The target was a MoaD/ThiS family protein from Lentisphaera.

Target sequence: MNCYHLQYFSLLGDFTKKSSEALNSEAQSPEELYAEIEQIYSFSYDKDKFRVAINDEFSDWNTALNDGDRIVFIPPVAGG

Starting nanobody (VHH), numbered sequentially along the chain: EVQLVESGGGLVQAGGSLRLSCVASGITIGTHLMAWYRQPPGNERDWVATIFKRGADPADSVKGRFTVSRDNAKNTLYLQMNSLEPEDTATYYCWDLENDIWGQGTLVTVSS

In silico complex, binder last:
């Protein structure tokens, strides 16, 4: 069980109704973490439309997460 | 009124350089998470580079050729593009992710 710090922009801010959160999770990768937030907030949106960043560096969807990591999902296109 | 305005695009020969500017008005970009994206003709918008509070990260396809920087005194984000290739032809957009604001784009055409 790790604690992750998520920051939500654009569409994810709309889906979650949050700008950020600290989330306790057993997810070990951004892919697993993204699926978890889809379930928590009851939305479905193709993760491959985003880029994932961990601790201010872009990462792959299968990168191992560590306790305290800061994760951002950066959409490639936003409305407006 | 809040807006981002890109400029500096144009026609350039392969191997050449351009510097794009993205001037913000109505907001102060400071240390905002911002990015450059590009849309090649007939293709989806594609990521070019992101600037974070403590650094920048370019896409692999432009690493070593493109550099992102900002000048907070001028409230401006820059994209320095060197060693341009025809594949770099696209409309280039800046995006302030924190305010969810895009510019209108500036066209870069790289001729062989």
């Amino acid at each position: 069980m790790n604690c992750y710090h998520l920051q939500y922009f654009s569409l994810l801010g709309d889906f979650t109704k949050k700008s950020s959160e600290a989330l306790n999770s057993e997810a070990q990768s951004p892919e697993e973490l993204y699926a978890e937030i889809e379930q928590i907030y009851s939305f479905s949106y193709d993760k491959d439309k985003f880029r994932v960043a961990i601790n201010d560096e872009f990462s792959d969807w299968n990168t191992a997460l560590n306790d305290g990591d800061r994760i951002v999902f950066i959409p490639p296109v936003a409305g407006g | 009124e809040v807006q981002l305005v890109e400029s500096g695009g144009g026609l350039v020969q392969a191997g050449g350089s351009l510097r794009l500017s993205c001037v913000a008005s109505g907001i102060t970009i400071g240390t905002h998470l911002m990015a450059w994206y590009r849309q090649p003709p007939g293709n989806e918008r594609d990521w070019v580079a992101t600037i974070f509070k403590r650094g920048a990260d370019p896409a692999d396809s432009v690493k070593g050729r493109f550099t992102v920087s900002r000048d907070n005194a001028k409230n401006t984000l820059y994209l320095q593009m060197n060693s341009l290739e025809p594949e770099d032809t696209a409309t280039y957009y800046c995006w302030d992710l924190e305010n969810d604001i895009w510019g209108q784009g500036t066209l870069v055409t790289v001729s062989s």

All structures and changes in binding described here were computed, not measured.

## Design 1: W95M

The binder's W95, in CDR3, had no assignable contacts because the starting nanobody could not be placed reliably on the target. W95M was predicted to be a neutral change. Replacing the indole ring with a flexible methionine left the placement uncertain, and the starting sequence remained the parent.

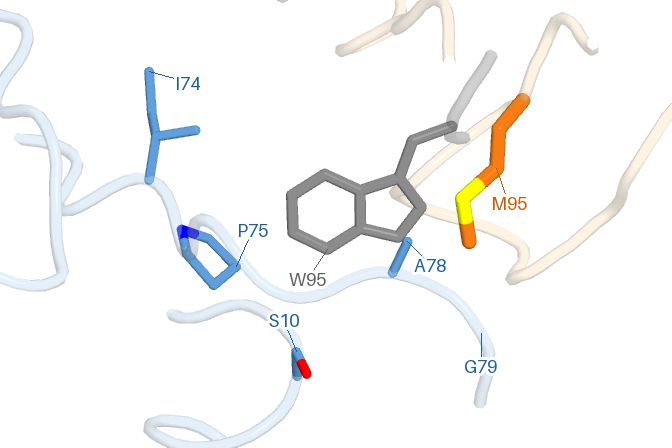
W95M near target S10, I74, P75, A78 and G79, with the old side chain in gray, the new one in orange and target residues in blue. The close-ups each come from a single predicted structure, whose polar contacts are dashed; the discussion ignores those that don't recur across predictions.

## Design 2: L33I+L97P

Neither the binder's L33 in CDR1 nor its L97 in CDR3 had known partners. When L33I+L97P was introduced, predicted binding weakened, and the pair was dropped. There was still no reliable complex from which to explain the loss or assign it to either mutation.

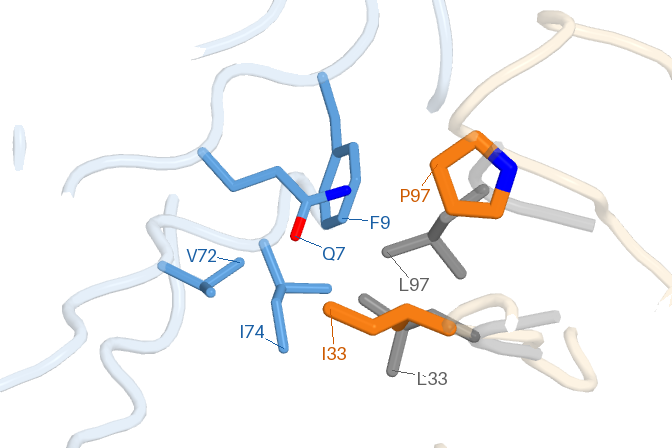
L33I+L97P near target Q7, F9, V72 and I74.

## Design 3: L97Q

Binder L97, its contacts still undefined, was changed to a polar glutamine. The L97Q variant was predicted to bind about as tightly as the parent sequence. Its placement was also unresolved, and the mutation was not kept.

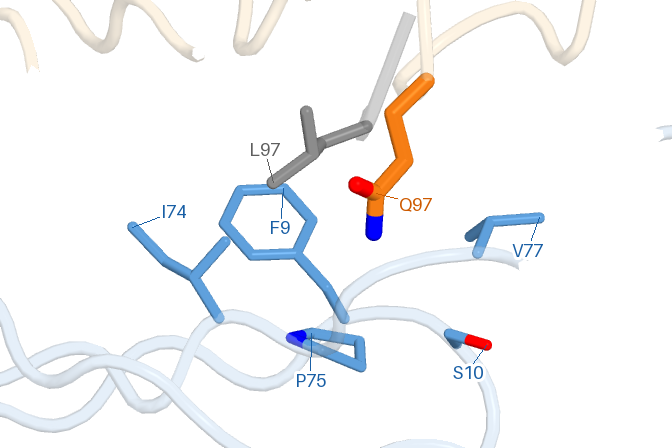
L97Q near target F9, S10, I74, P75 and V77.

## Design 4: F52I+A56V

The binder's F52 and A56, both in CDR2, likewise had no established contacts. Predicted affinity improved with F52I+A56V, which became the parent sequence.

The nanobody now took a defined position. Its I52 lay against target D56, E57 and F58, while its V56 only grazed target F58. A compact, branched side chain may have fitted this loop better than a phenyl ring, although this design did not separate the two mutations.

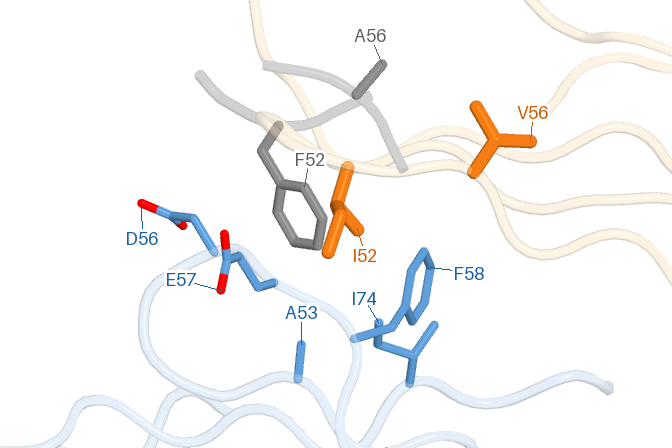
F52I+A56V near target A53, D56, E57, F58 and I74.

## Design 5: H32Q+V56A

Binder H32, in CDR1, had no consistent contact with the target, and binder V56 brushed target F58. Adding H32Q+V56A was expected to make binding weaker, so the parent sequence was retained. Q32 found no stable partner either, and A56 touched F58 as lightly as valine had. The contacts did not explain the loss.

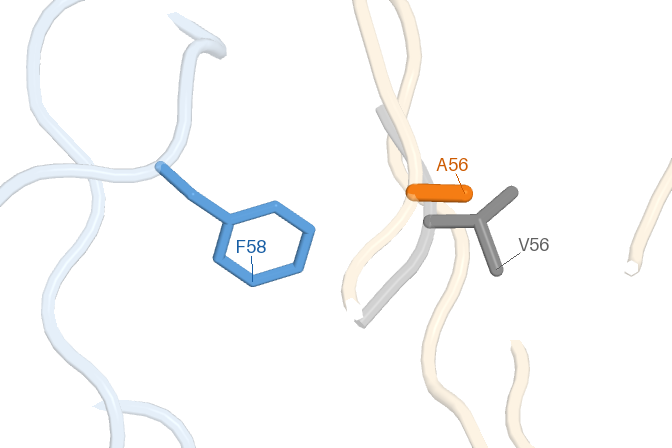
V56A beside target F58.

## Design 6: I52R+R54Q

In CDR2, binder I52 rested on target D56, E57 and F58. Binder R54 lay along target D56 and E57, forming a salt bridge with E57, a hydrogen bond to the backbone of N55 and a backbone-to-backbone hydrogen bond with D56. Versus the parent sequence, I52R+R54Q was predicted to bind far worse and was discarded.

The variant could no longer be placed reliably. Glutamine lacked the charge for the salt bridge, and arginine was probably too long and polar for the space isoleucine had filled. Either could have caused the loss.

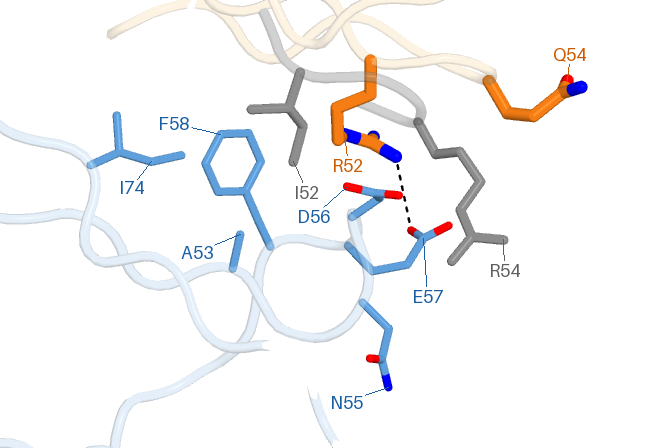
I52R+R54Q near target A53, N55, D56, E57, F58 and I74.

## Design 7: D57P

The binder's D57, in CDR2, sat against target R51 and F58 and formed a salt bridge with R51. D57P was predicted to be a much worse binder and was not kept. No dependable complex emerged. Proline removed the negative charge and restricted the backbone, so both lost charge pairing and a distorted CDR2 were plausible causes.

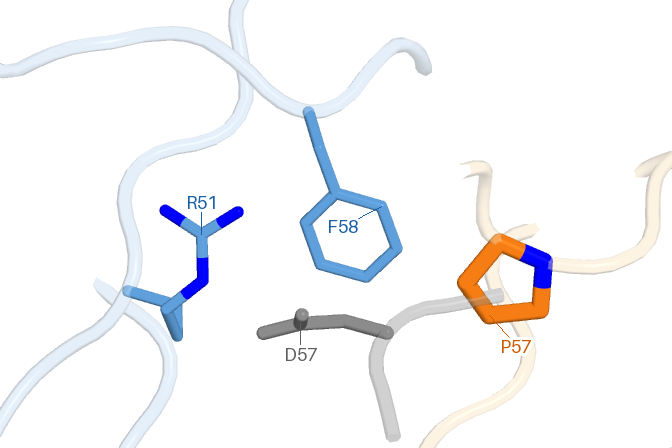
D57P laid onto the earlier design's pose, beside target R51 and F58.

## Design 8: L33I

Binder L33 now contacted the hydrophobic target residues F9 and I74. When L33I was introduced on its own, predicted binding improved, and the variant became the parent sequence.

I33 kept the same partners, while in CDR3 the binder's W95 gained contact with target V77 and its L97 with target F9. Isoleucine matches leucine in size but branches nearer the backbone, a shape that may have let CDR3 settle closer. Design 2 had included this mutation too, but alongside L97P and before the nanobody had a defined position.

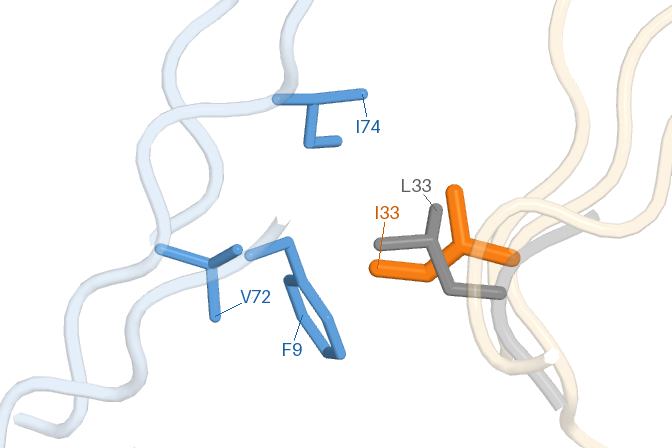
L33I beside target F9, V72 and I74.

## Design 9: T50R+L97I

Binder T50, in CDR2, touched target F58, and binder L97 touched target F9 and P75. The T50R+L97I variant was predicted to bind more tightly than the parent sequence and replaced it.

R50 lay against target R51 as well as F58, despite bringing two positive charges close together. I97 kept the partners of leucine, and binder W95 gained target P76. The added contact surface may have outweighed the repulsion, but neither mutation could be credited alone.

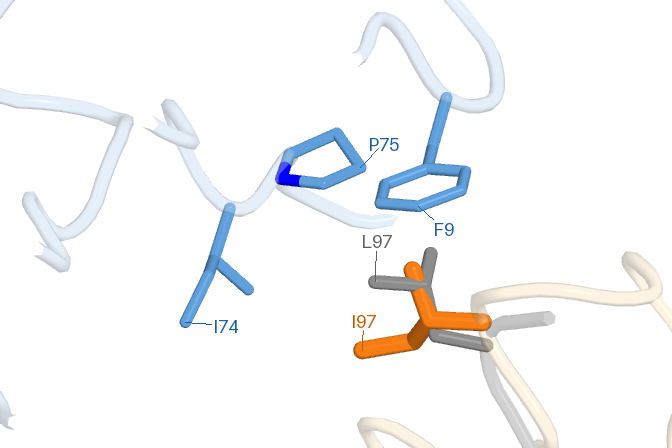
L97I beside target F9, I74 and P75.

## Design 10: W95F+I97P

Binder W95 contacted target S10, P76 and V77, and binder I97 contacted target F9 and P75. Predicted affinity fell sharply with W95F+I97P, and the pair was dropped.

F95 held no consistent contact, and P97 only skimmed target S10. Elsewhere, binder I33 lost target I74, binder R50 moved from target F58 to I74, binder W102 lost target V77, and binder W47 picked up target P76. A smaller ring and a backbone-constraining proline together probably kept CDR3 from covering its hydrophobic patch, shifting the rest of the interface.

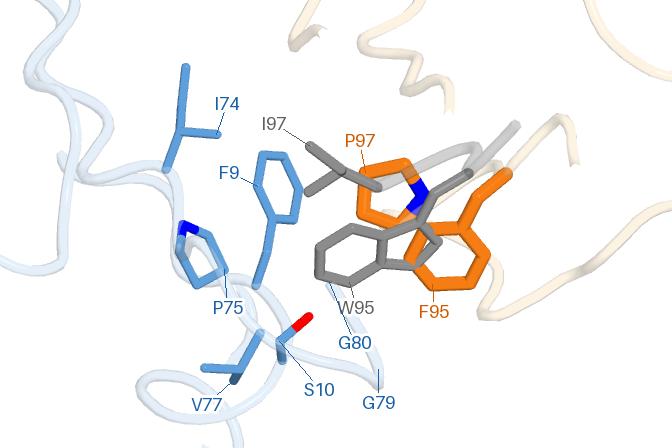
W95F+I97P near target F9, S10, I74, P75, V77, G79 and G80.

## Design 11: I52L

Binder I52 sat against target D56, E57 and F58. Adding I52L was expected to weaken binding, and isoleucine was retained.

L52 kept target E57 and F58 but traded D56 for A53 and I74, in the target's strands. Binder K53 also lost its contact with target D56, and binder R54 lost its backbone hydrogen bond to that residue. Moving the side chain's branch point seemed to draw CDR2 away from the acidic loop, suggesting that hydrophobicity alone was not enough here.

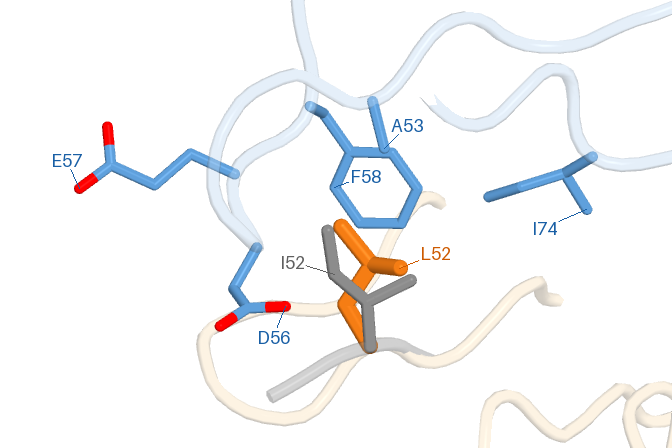
I52L near target A53, D56, E57, F58 and I74.

## Design 12: V56E+I97M

Binder V56 made glancing contact with target F58, while binder I97 lay on target F9 and P75. Versus the parent sequence, V56E+I97M was predicted to bind far worse and was set aside.

E56 still only grazed F58, and M97 reached target I74 in addition to F9 and P75. Binder I33 lost target F9. The binder's framework Y37 left target V77 and hydrogen-bonded to the backbone of P76 instead, while binder W95 and W102 gained target A78. The longer methionine may have displaced its neighbors, or the new negative charge may have been unfavorable near the acidic target loop.

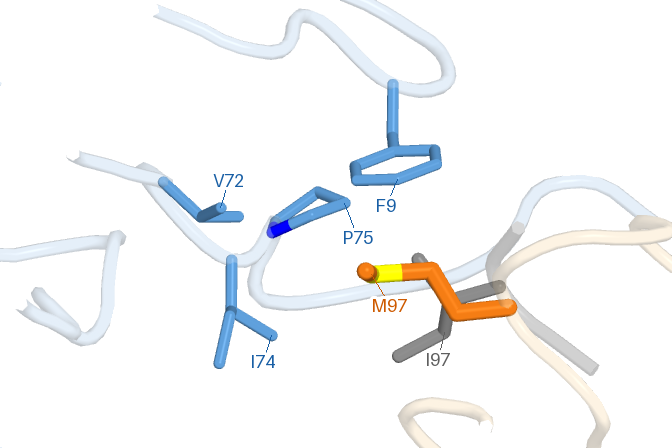
I97M beside target F9, V72, I74 and P75.

## Design 13: R50L+R54N

Binder R50 contacted target F58 and the like-charged R51. Binder R54 lay along target D56 and E57, with its salt bridge to E57 and hydrogen bonds to the N55 and D56 backbone. R50L+R54N was predicted to be a much worse binder and was not carried forward.

L50 touched target R51 and I74 but not F58, and N54 kept only the backbone bond to target D56. Binder W95 and W102 exchanged target P76 and V77, respectively, for A78, and binder Y37 gained a hydrogen bond to the target P76 backbone. Any relief from repulsion at position 50 was apparently outweighed by the lost contacts. As in design 6, R54 was not replaced alone, so its share remained uncertain.

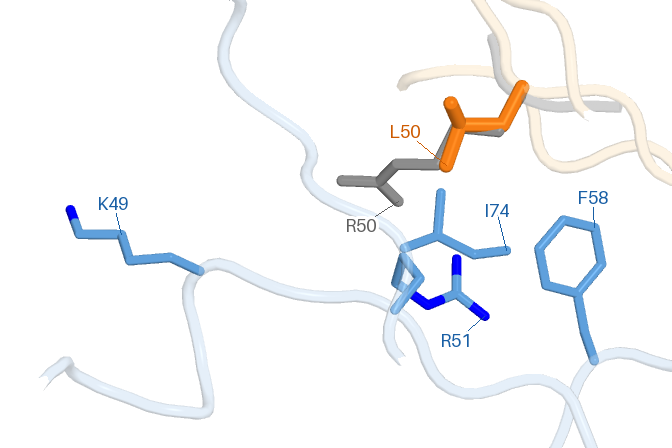
R50L near target K49, R51, F58 and I74.

## Design 14: K53N+D57K

In CDR2, binder K53 touched target D56, and binder D57 touched target F58 and formed a salt bridge with target R51. When K53N+D57K was introduced, predicted binding weakened greatly, and the parent sequence stood.

The model gave no trustworthy placement. Lysine at 57 would have faced target R51 with a like charge, while asparagine at 53 removed a positive charge beside target D56. Both changes probably spoiled the charge match.

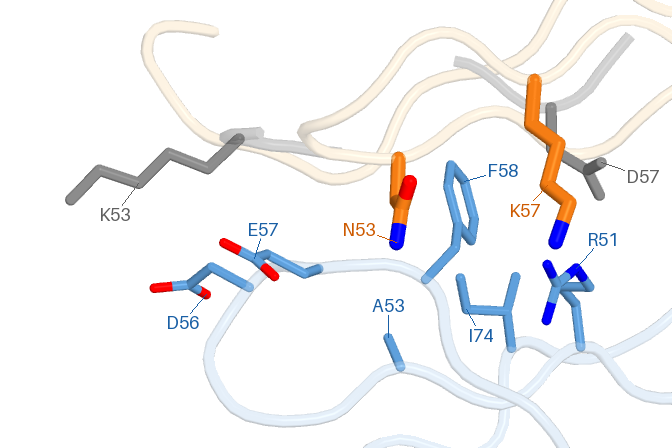
K53N+D57K laid onto the earlier design's pose, near target R51, A53, D56, E57, F58 and I74.

## Design 15: I33R+K53Y

Binder I33 by now nestled against target F9, V72 and I74, and binder K53 contacted target D56. The I33R+K53Y variant was predicted to bind far less tightly than the parent sequence and was discarded. It had no reliable placement. Burying an arginine in a hydrophobic patch was a likely cost, though exchanging lysine for a bulky, neutral tyrosine may also have contributed.

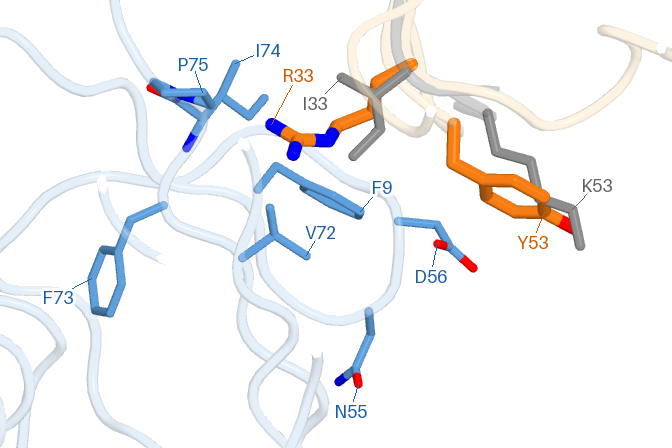
I33R+K53Y laid onto the earlier design's pose, near target F9, N55, D56, V72, F73, I74 and P75.

## Design 16: I52F

Binder I52, lying on target D56, E57 and F58, was returned to the starting phenylalanine. Predicted affinity was severely compromised by I52F, and isoleucine stayed.

This single reversion left the complex unresolved, which suggested that F52I had been important to the gain in design 4. Together with the leucine result, it pointed to a site that suited the shape of isoleucine and had little room for a ring.

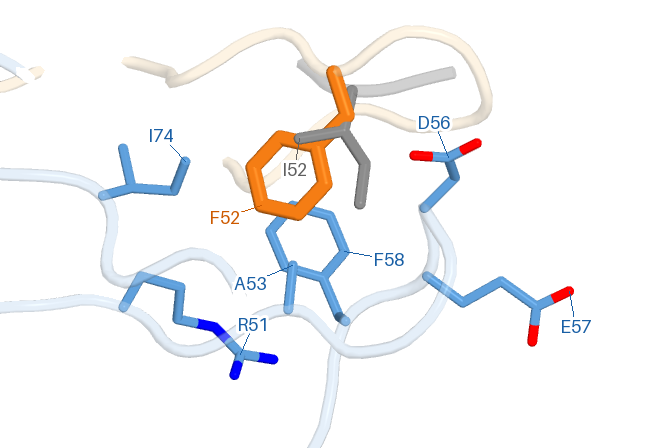
I52F near target R51, A53, D56, E57, F58 and I74.

## Design 17: I33S

Binder I33 covered target F9, V72 and I74. Adding I33S was expected to make binding much weaker, and it was not kept.

S33 made only faint contact with target F9 and I74. Binder R50 and I52 both gained target I74, with R50 leaving target F58 and the charge of R51. Binder W95 lost target P76, whose backbone gained a hydrogen bond from binder Y37. The small, polar serine probably left a gap that its neighbors shifted to fill.

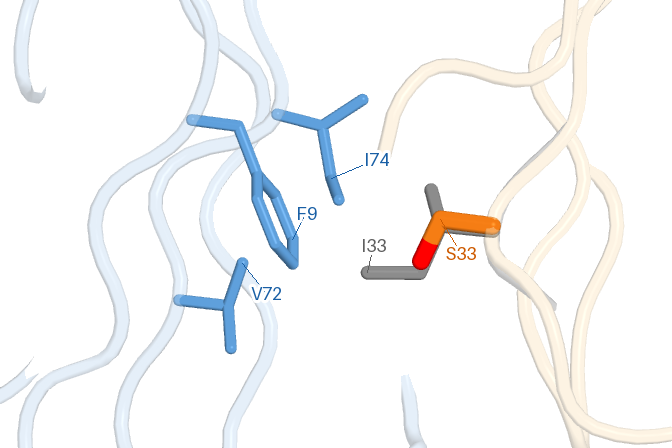
I33S beside target F9, V72 and I74.

## Final sequence and target preferences

Design 9 was the best overall, carrying L33I+T50R+F52I+A56V+L97I. It was predicted to bind far better than the starting nanobody, with a confidently modelled interface.

Final sequence: EVQLVESGGGLVQAGGSLRLSCVASGITIGTHIMAWYRQPPGNERDWVARIIKRGVDPADSVKGRFTVSRDNAKNTLYLQMNSLEPEDTATYYCWDIENDIWGQGTLVTVSS

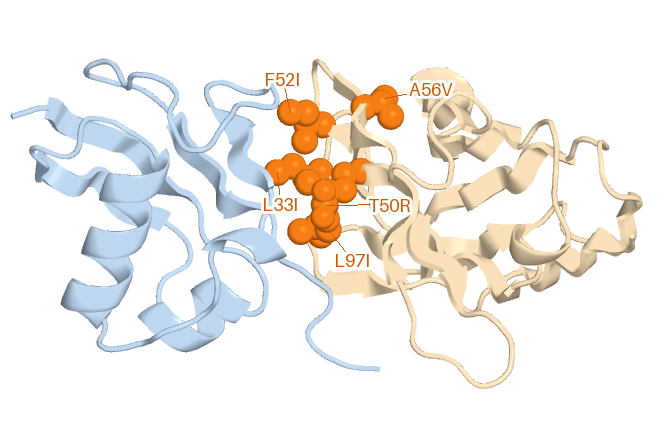
The whole final complex, with the target in pale blue, the binder in pale orange and side chains that differ from the start as orange spheres.

The predictions favored hydrophobic cover for target F9, V72 and I74 through V77. Isoleucine was preferred at binder position 33, where leucine did worse and serine far worse. Binder I97 covered target F9 and P75, with binder E98 also touching F9, and the large ring of binder W95 spanned target S10, P76 and V77. The binder's framework Y37 and W102 both contacted target V77, and Y37 also hydrogen-bonded to its backbone.

In CDR2, the predictions favored isoleucine at 52 against the target's D56–F58 loop, flanked by complementary charges: binder K53 and R54 toward target D56 and E57, and binder D57 toward target R51. Binder R50 was accommodated against target F58 despite the nearby R51. Support for positions 50, 53, 54, 56, 95 and 97 was less direct, since in a defined complex they were only changed in pairs.

The predictions argued against polar or charged residues at binder position 33, against leucine or bulkier side chains at 52, against proline at 57 or 97, and against removing or reversing the CDR2 charges that paired with the target.